# Mutating a nanobody against a bacterial aldolase

The target is 2-dehydro-3-deoxyphosphogluconate aldolase from Mammaliicoccus sciuri: MSCQFELEHIGINTDNQSEALELANTLSEIFNLHPRHGQKSEFAGKYFECMKSPYLGRNGHIAMRTSNLEEAVKELKEKGIKFNTDTAAYDDHERLKNIYIDQEFGGFAIHILQSNI

The starting binder is a 123-residue nanobody: EVQLVESGGGVVQPGRSLRLSCAASGFKFSNSGMHWVRQAPGKGLEWIGNIKGGGKKDYNPSLKSLVTISRDDSTNTLYLQMNSLRAEDTAIYYCARIFPYAPDHDPDLGPSWGKGTLVTVSS

Computed backbone of the complex, before any changes:
């Protein structure tokens, strides 16, 4: 049985805090979303992440989520997918929480997140 | 629990060398990119450099000729070698584990910092 993946969010590159904030506010107004301030990003709702500085992916990045990230990575490696281990993030119990695939897709970086549910 | 403990600081004379250590526990050290950062009195944080799990290093260009970062995965220890120390190198030196591409919405993936070790370069 293959792992299931869902779209989690889309990262949009901007050059600085002002541009990221303006974009996030604009998207929030257009689509009636709640803006949120992050350290690296300004958010419009839960789907739009506007990066405050240049970031991974020529055209931006796409986050997918899955219920068991370590199992998903194992399955994808068996299919020949390579991961960027320098991007791996682990919780205090050494469980993998985030990792990027080691290539771009249509100019987008793609990463996979451990779902909390 | 993630713990990072720096050591090796103290008073040194200008022109001397000093090696700082950072003992790590509570995570898989060999998988983690590790960083050195310093803060001079009354100033902001200055990034010194990093060493990735695979051993690749990057340095602040202004410090590159004066510092070397290394790691020993068998003892979970990060090192900073500093040469030709100057009075302006007086600072608190911190080691850190940083996930630069972790998502903002996961507070458990924020940086982990040591308590720092003070280096004073003084005649």
């Amino acid at each position: 049985m293959s792992c299931q993946f869902e779209l989690e969010h889309i990262g949009i590159n901007t050059d600085n805090q002002s541009e990221a904030l303006e974009l996030a506010n604009t998207l929030s107004e257009i689509f009636n979303l709640h803006p949120r301030h992050g350290q690296k990003s300004e958010f419009a709702g839960k789907y739009f992440e506007c990066m405050k500085s240049p970031y991974l992916g020529r055209n931006g990045h796409i986050a997918m989520r899955t219920s068991n990230l370590e199992e998903a990575v194992k399955e994808l490696k068996e299919k020949g997918i390579k991961f960027n281990t320098d991007t791996a993030a682990y919780d205090d119990h050494e469980r993998l929480k985030n990792i990027y695939i080691d290539q771009e897709f249509g100019g987008f970086a793609i990463h996979i997140l451990q779902s909390n549910i | 629990e993630v713990q990072l403990v720096e050591s090796g600081g103290g008073v040194v004379q200008p022109g001397r060398s000093l090696r700082l250590s950072c003992a790590a526990s509570g995570f898989k050290f060999s998988n983690s990119g590790m960083h050195w950062v310093r803060q001079a009195p009354g100033k902001g944080l200055e990034w010194i450099g990093n060493i990735k799990g695979g051993g690749k290093k990057d340095y602040n260009p202004s410090l590159k000729s004066l510092v070397t970062i290394s790691r020993d995965d068998s003892t979970n220890t990060l090192y900073l070698q500093m040469n030709s120390l100057r009075a302006e190198d007086t600072a608190i030196y911190y080691c850190a584990r940083i996930f630069p591409y972790a998502p903002d919405h996961d507070p458990d993936l924020g940086p982990s910092w040591g308590k720092g070790t003070l280096v004073t370069v003084s005649s």

The site includes a target loop at G38 to K40, another at Y55 and L56, the stretch from T85 to E94, and strand residues such as F43, K97, N98 and Y100. Of the nanobody's three binding loops, CDR3 makes most of the starting contacts, with a few from CDR1 and CDR2.

All structures here are modeled, so every effect on binding is a prediction rather than a measurement. Each trial mutates the template, meaning the best binder so far. Numbering runs sequentially along each chain and follows no antibody scheme.

## 1. What does D104W do?

Result: The binder is far less likely to bind, by the model. In CDR3, D104 lies against target G38, Q39, K40 and F43 and hydrogen-bonds to the backbone of Q39, K40 and S41. The variant cannot be placed reliably, probably because a bulky indole cannot accept those bonds as a carboxylate does.

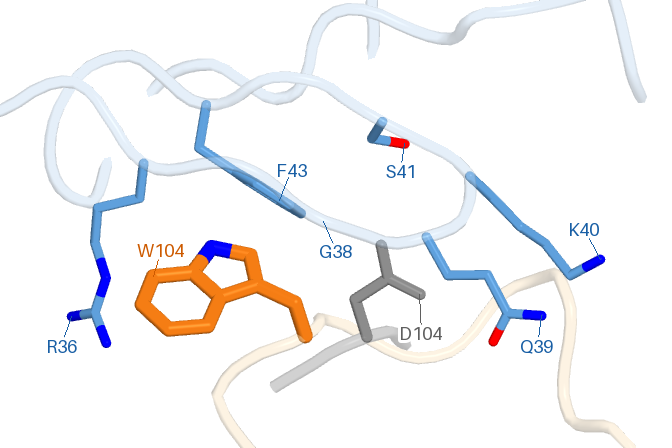
D104W is shown by target R36, G38 to S41 and F43, with the old side chain gray, the new one orange and target residues blue. Each close-up shows one of several predicted models, with close polar atoms joined by dashes; the text follows the consensus of the predictions, so the two can differ.

## 2. How does D106W fare?

Result: The mutation is predicted to be very harmful. D106 in CDR3 forms a salt bridge with target K97, which neutral tryptophan cannot do. The variant's position is uncertain, so either lost charge or added bulk could be responsible.

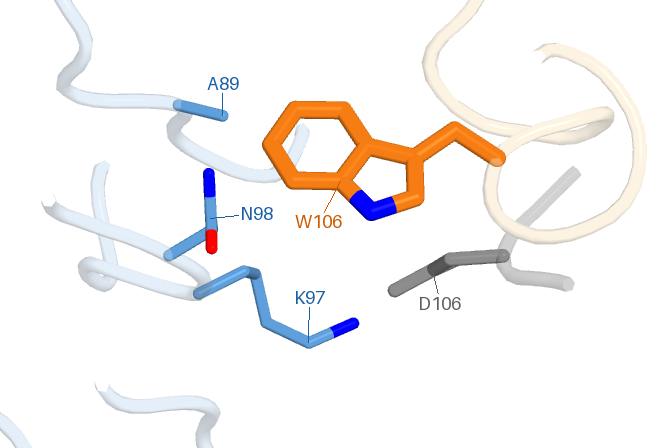
D106W is laid onto the earlier design's pose, beside target A89, K97 and N98.

## 3. What happens with G26Y + Y101V?

Result: The pair is far inferior by the score. G26 in CDR1 only grazes target D92, whereas Y101 in CDR3 nestles against target Y55, L56, T87 and Y100 and makes a backbone hydrogen bond to N98. No dependable complex emerges. Valine may be too short to span that surface, though this trial cannot separate the mutations.

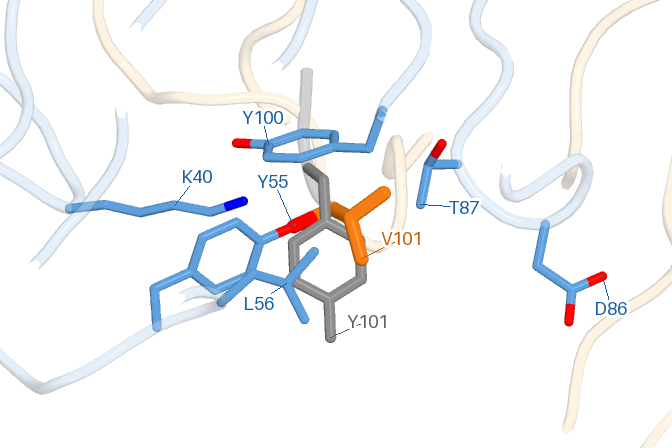
Y101V is shown with target Y55, L56, T87 and Y100.

## 4. What about G26A?

Result: It is predicted to be harmless, with no gain, so the template stays. Alanine gives up glycine's faint touch on target D92 and finds no lasting partner. This tolerance hints that Y101V drove the previous loss, although alanine says little about a tyrosine at position 26.

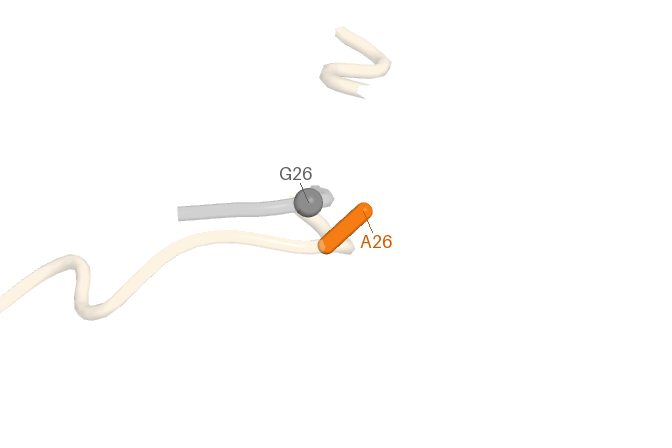
G26A is shown with no target residue near enough to draw.

## 5. What does G54S change?

Result: The mutation is computed to be favorable and enters the template. G54 in CDR2 has no stable contact, while serine hydrogen-bonds to target D86 through both backbone and side chain. A small hydroxyl donor plausibly suits that carboxylate. Binder P100 also gains a backbone hydrogen bond to target Y55.

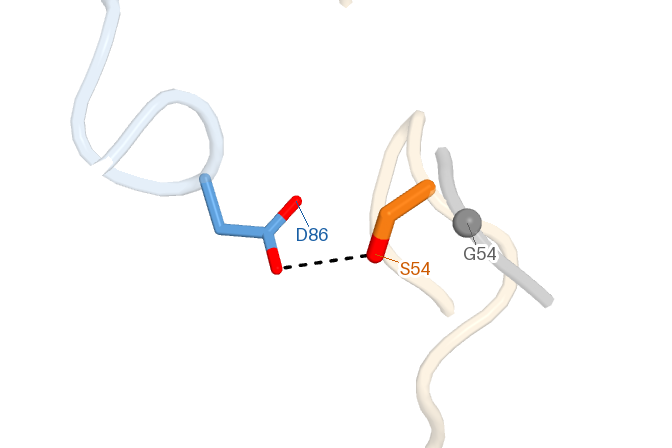
G54S is shown beside target D86.

## 6. How does F99W compare?

Result: It is about level by the score and is not kept. In the template, F99 of CDR3 rests on target A89, and tryptophan extends that contact to A88 and Y90. Covering more of this loop brings no evident benefit.

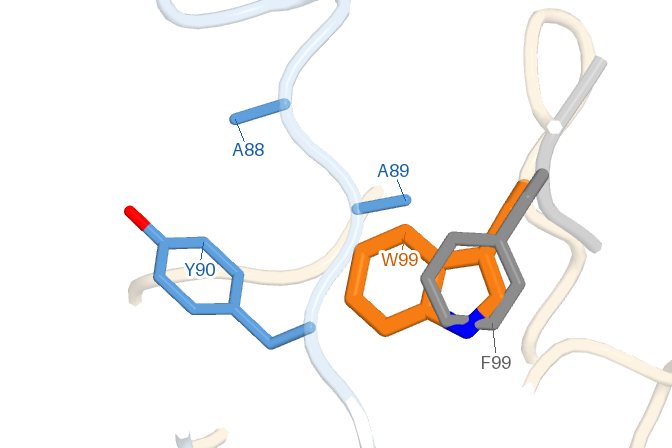
F99W is shown with target A88, A89 and Y90.

## 7. What follows from S54D?

Result: The change is predicted to be harmful. Aspartate loses both of serine's hydrogen bonds to target D86 and sets a negative charge beside it. The lost bonds and repulsion seem to outweigh gains elsewhere, including a salt bridge from binder K52 to that same D86.

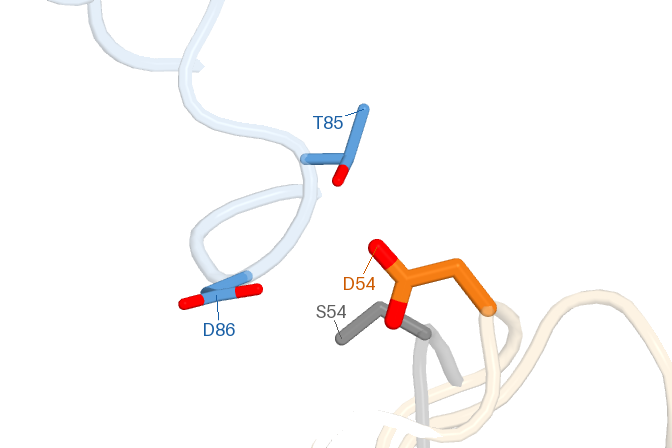
S54D is shown near target T85 and D86.

## 8. What does K52F + D104Y do?

Result: This variant is less likely to bind, by the model. Phenylalanine at CDR2 position 52 leans on target D86 much as lysine does. Tyrosine at 104, however, keeps none of aspartate's hold on target G38 to S41 and F43, making it the likelier cause.

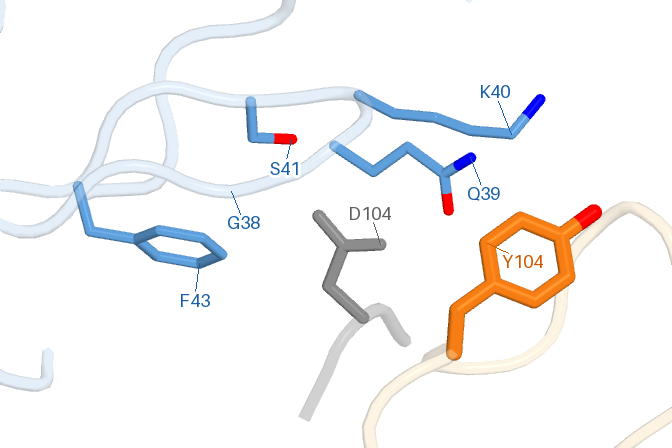
D104Y is shown with target G38 to S41 and F43.

## 9. How does R97K + Y101I fare?

Result: The pair is computed to be strongly unfavorable. In the template's CDR3, R97 forms a salt bridge with target D92, and Y101 lies against target Y55, L56, T87 and Y100. Lysine keeps the charge with less reach, while isoleucine gives up the aromatic ring. The variant has no reliable placement, and either change could contribute.

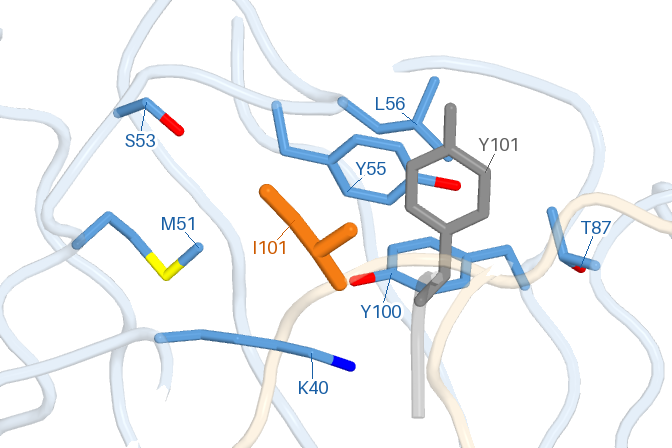
Y101I is shown with target K40, Y55, L56, T87 and Y100.

## 10. What happens with K52H + G53K?

Result: Together they are predicted to be neutral, and the template is unchanged. Histidine preserves the packing against target D86. Lysine at 53 merely brushes target T85, D86 and Y90, adding little to glycine's light contact with D86.

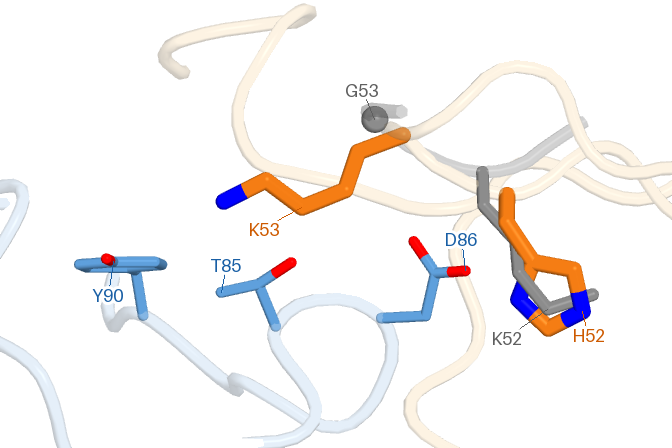
K52H + G53K is shown by target T85, D86 and Y90.

## 11. What about Y101Q?

Result: Glutamine is far inferior by the score, and the model finds no convincing complex. This single mutation isolates binder position 101. A flexible, polar amide probably cannot replace the broad ring that fits against target Y55, L56, T87 and Y100.

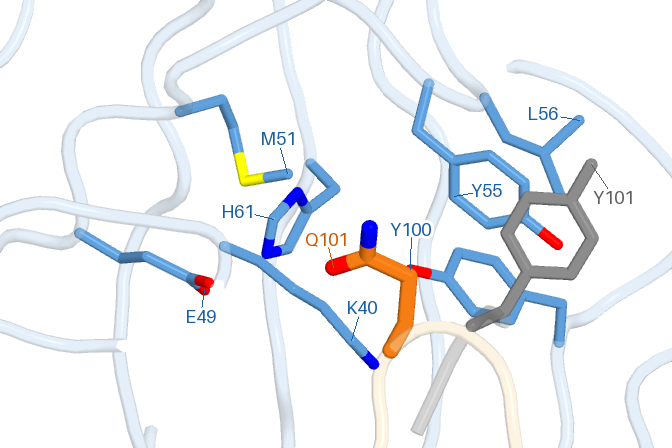
Y101Q is shown with target K40, E49, Y55, L56 and Y100.

## 12. What does P103F + D104Q change?

Result: The binder becomes much less likely to bind, by the model. P103 in CDR3 sits against target N98 and L113 and may stiffen the turn that presents binder D104. Phenylalanine removes that constraint, and glutamine removes the charge facing the target's Q39 to S41 backbone. With no trustworthy structure, their shares of the loss are unknown.

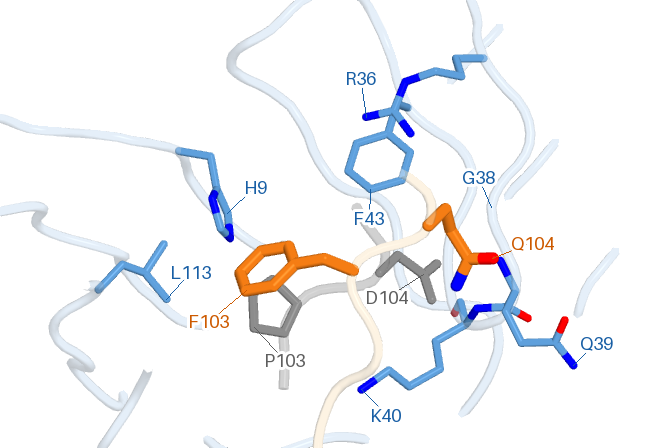
P103F + D104Q is laid onto the earlier design's pose, near target G38 to K40, F43 and L113.

## 13. How does L109D compare?

Result: It is predicted to be severely harmful. L109 in CDR3 packs against target A89 and K97. Although an aspartate might seem a good partner for that lysine, the variant finds no settled position, suggesting that this spot needs nonpolar contact.

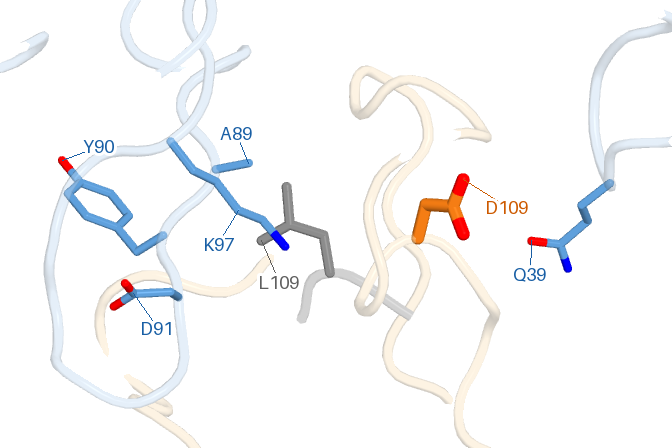
L109D is shown with target A89, Y90, D91 and K97.

## 14. What follows from N31R + G53I?

Result: The pair is superior by the score, and both mutations join the template. In CDR1, arginine keeps asparagine's contact with target Y90 and adds a salt bridge to E94. In CDR2, a glancing touch on target D86 becomes a backbone hydrogen bond. Either gain, or both, could explain the improvement.

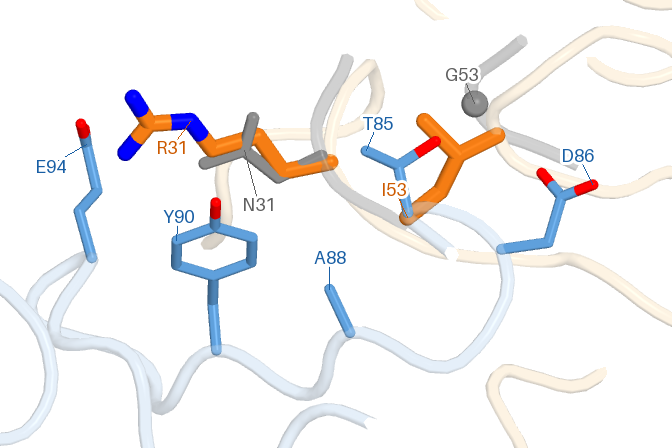
N31R + G53I is shown by target T85, D86, Y90 and E94.

## 15. What does Y101W + P103E do?

Result: The combination is computed to be unfavorable. Tryptophan loses tyrosine's snug fit and only skims target K40, E49 and Y100. Glutamate contacts target Q39 in place of proline's N98 and L113. Backbone hydrogen bonds from binder P100 to target Y55 and binder A102 to target K40 also vanish, suggesting that CDR3 shifts and its new contacts do not compensate.

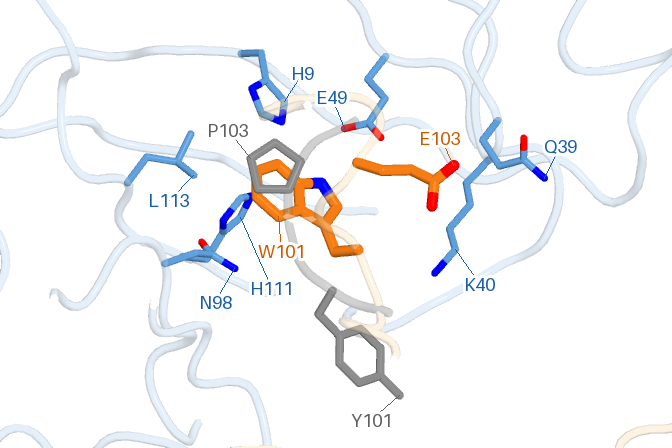
Y101W + P103E is shown with target Q39, K40, E49, N98 and L113.

## 16. How does F99N + Y101L fare?

Result: This variant is far inferior by the score. Asparagine loosens the packing on target A89, and leucine makes only faint contact with target K40, N98, Y100 and H111. Binder P100, A102 and P103 lose contacts too, so removing both rings appears to unseat this part of CDR3.

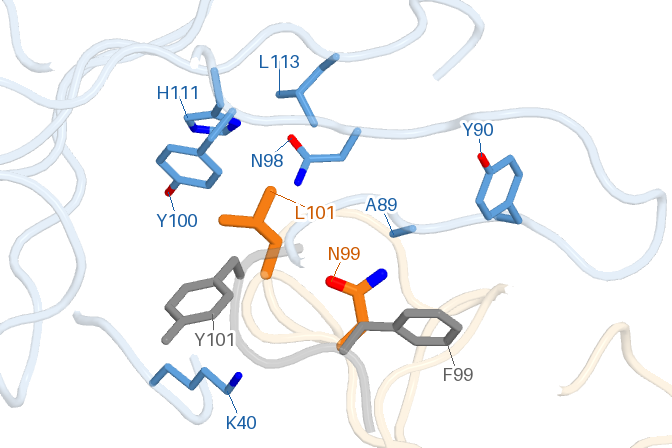
F99N + Y101L is shown with target K40, A89, N98, Y100 and H111.

## 17. What happens with D108L + L109V?

Result: The pair is predicted to be harmful. Leucine at CDR3 position 108 removes a like charge near target D91 but sacrifices a salt bridge with target K97. Valine still rests on target A89 and K97. Farther away, binder S54 loses its hydrogen bonds to target D86, so the cost may be partly indirect.

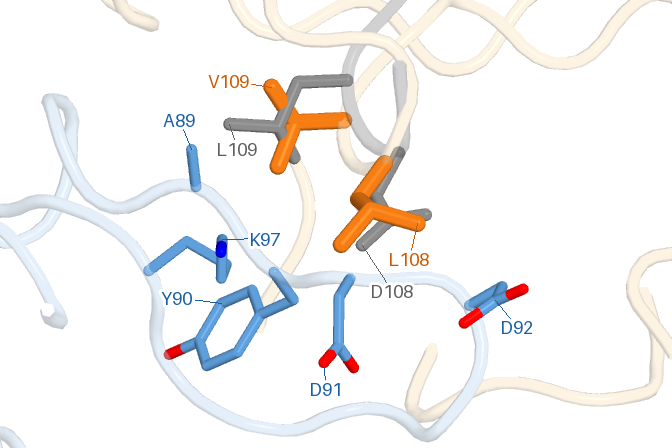
D108L + L109V is shown by target A89 to D92 and K97.

## 18. What does D104E + H105D change?

Result: The pair is predicted to be helpful and is carried forward. Glutamate retains aspartate's packing and its hydrogen bonds to the backbone of target Q39, K40 and S41, still near the like charge of E49. Next door in CDR3, position 105 trades a hydrogen bond to the backbone of target H37 for a salt bridge with target R36. That bridge is a plausible source of the gain, but neither mutation is tested alone.

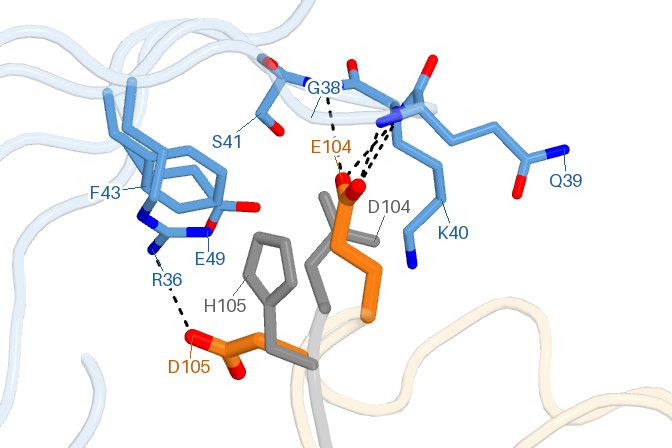
D104E + H105D is shown with target R36, G38 to S41, F43 and E49.

## The resulting design

The best design carries N31R + G53I + G54S + D104E + H105D and is far superior to the start by the score, with a confidently predicted interface.

Its sequence is: EVQLVESGGGVVQPGRSLRLSCAASGFKFSRSGMHWVRQAPGKGLEWIGNIKISGKKDYNPSLKSLVTISRDDSTNTLYLQMNSLRAEDTAIYYCARIFPYAPEDDPDLGPSWGKGTLVTVSS

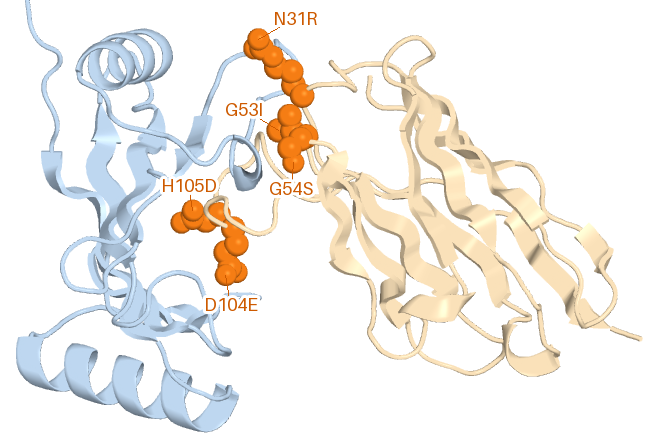
The whole final complex is shown with the target pale blue, the binder pale orange and the side chains that differ from the start as orange spheres.

## What does this target want from a binder?

The predictions favor an interface carried by CDR3. Tyrosine at binder position 101 fits against target Y55, L56, T87 and Y100, and every variant replacing it does worse. Position 104 favors a carboxylate, aspartate or glutamate, facing the target's Q39 to S41 backbone. Binder P103, L109 and an aromatic residue at 99 supply nonpolar packing.

Around this core, the favored design matches charges: binder D105 pairs with target R36, binder D106 and D108 with target K97, and binder R97 with target D92. A small hydrogen-bond donor at binder position 54 suits target D86. Binder R31 and I53 are favored as a pair, although the arginine's bridge to target E94 does not persist in the final model.

The predictions argue against large aromatics at binder positions 104 and 106, acids at 54 and 109, and giving up the tyrosine at 101.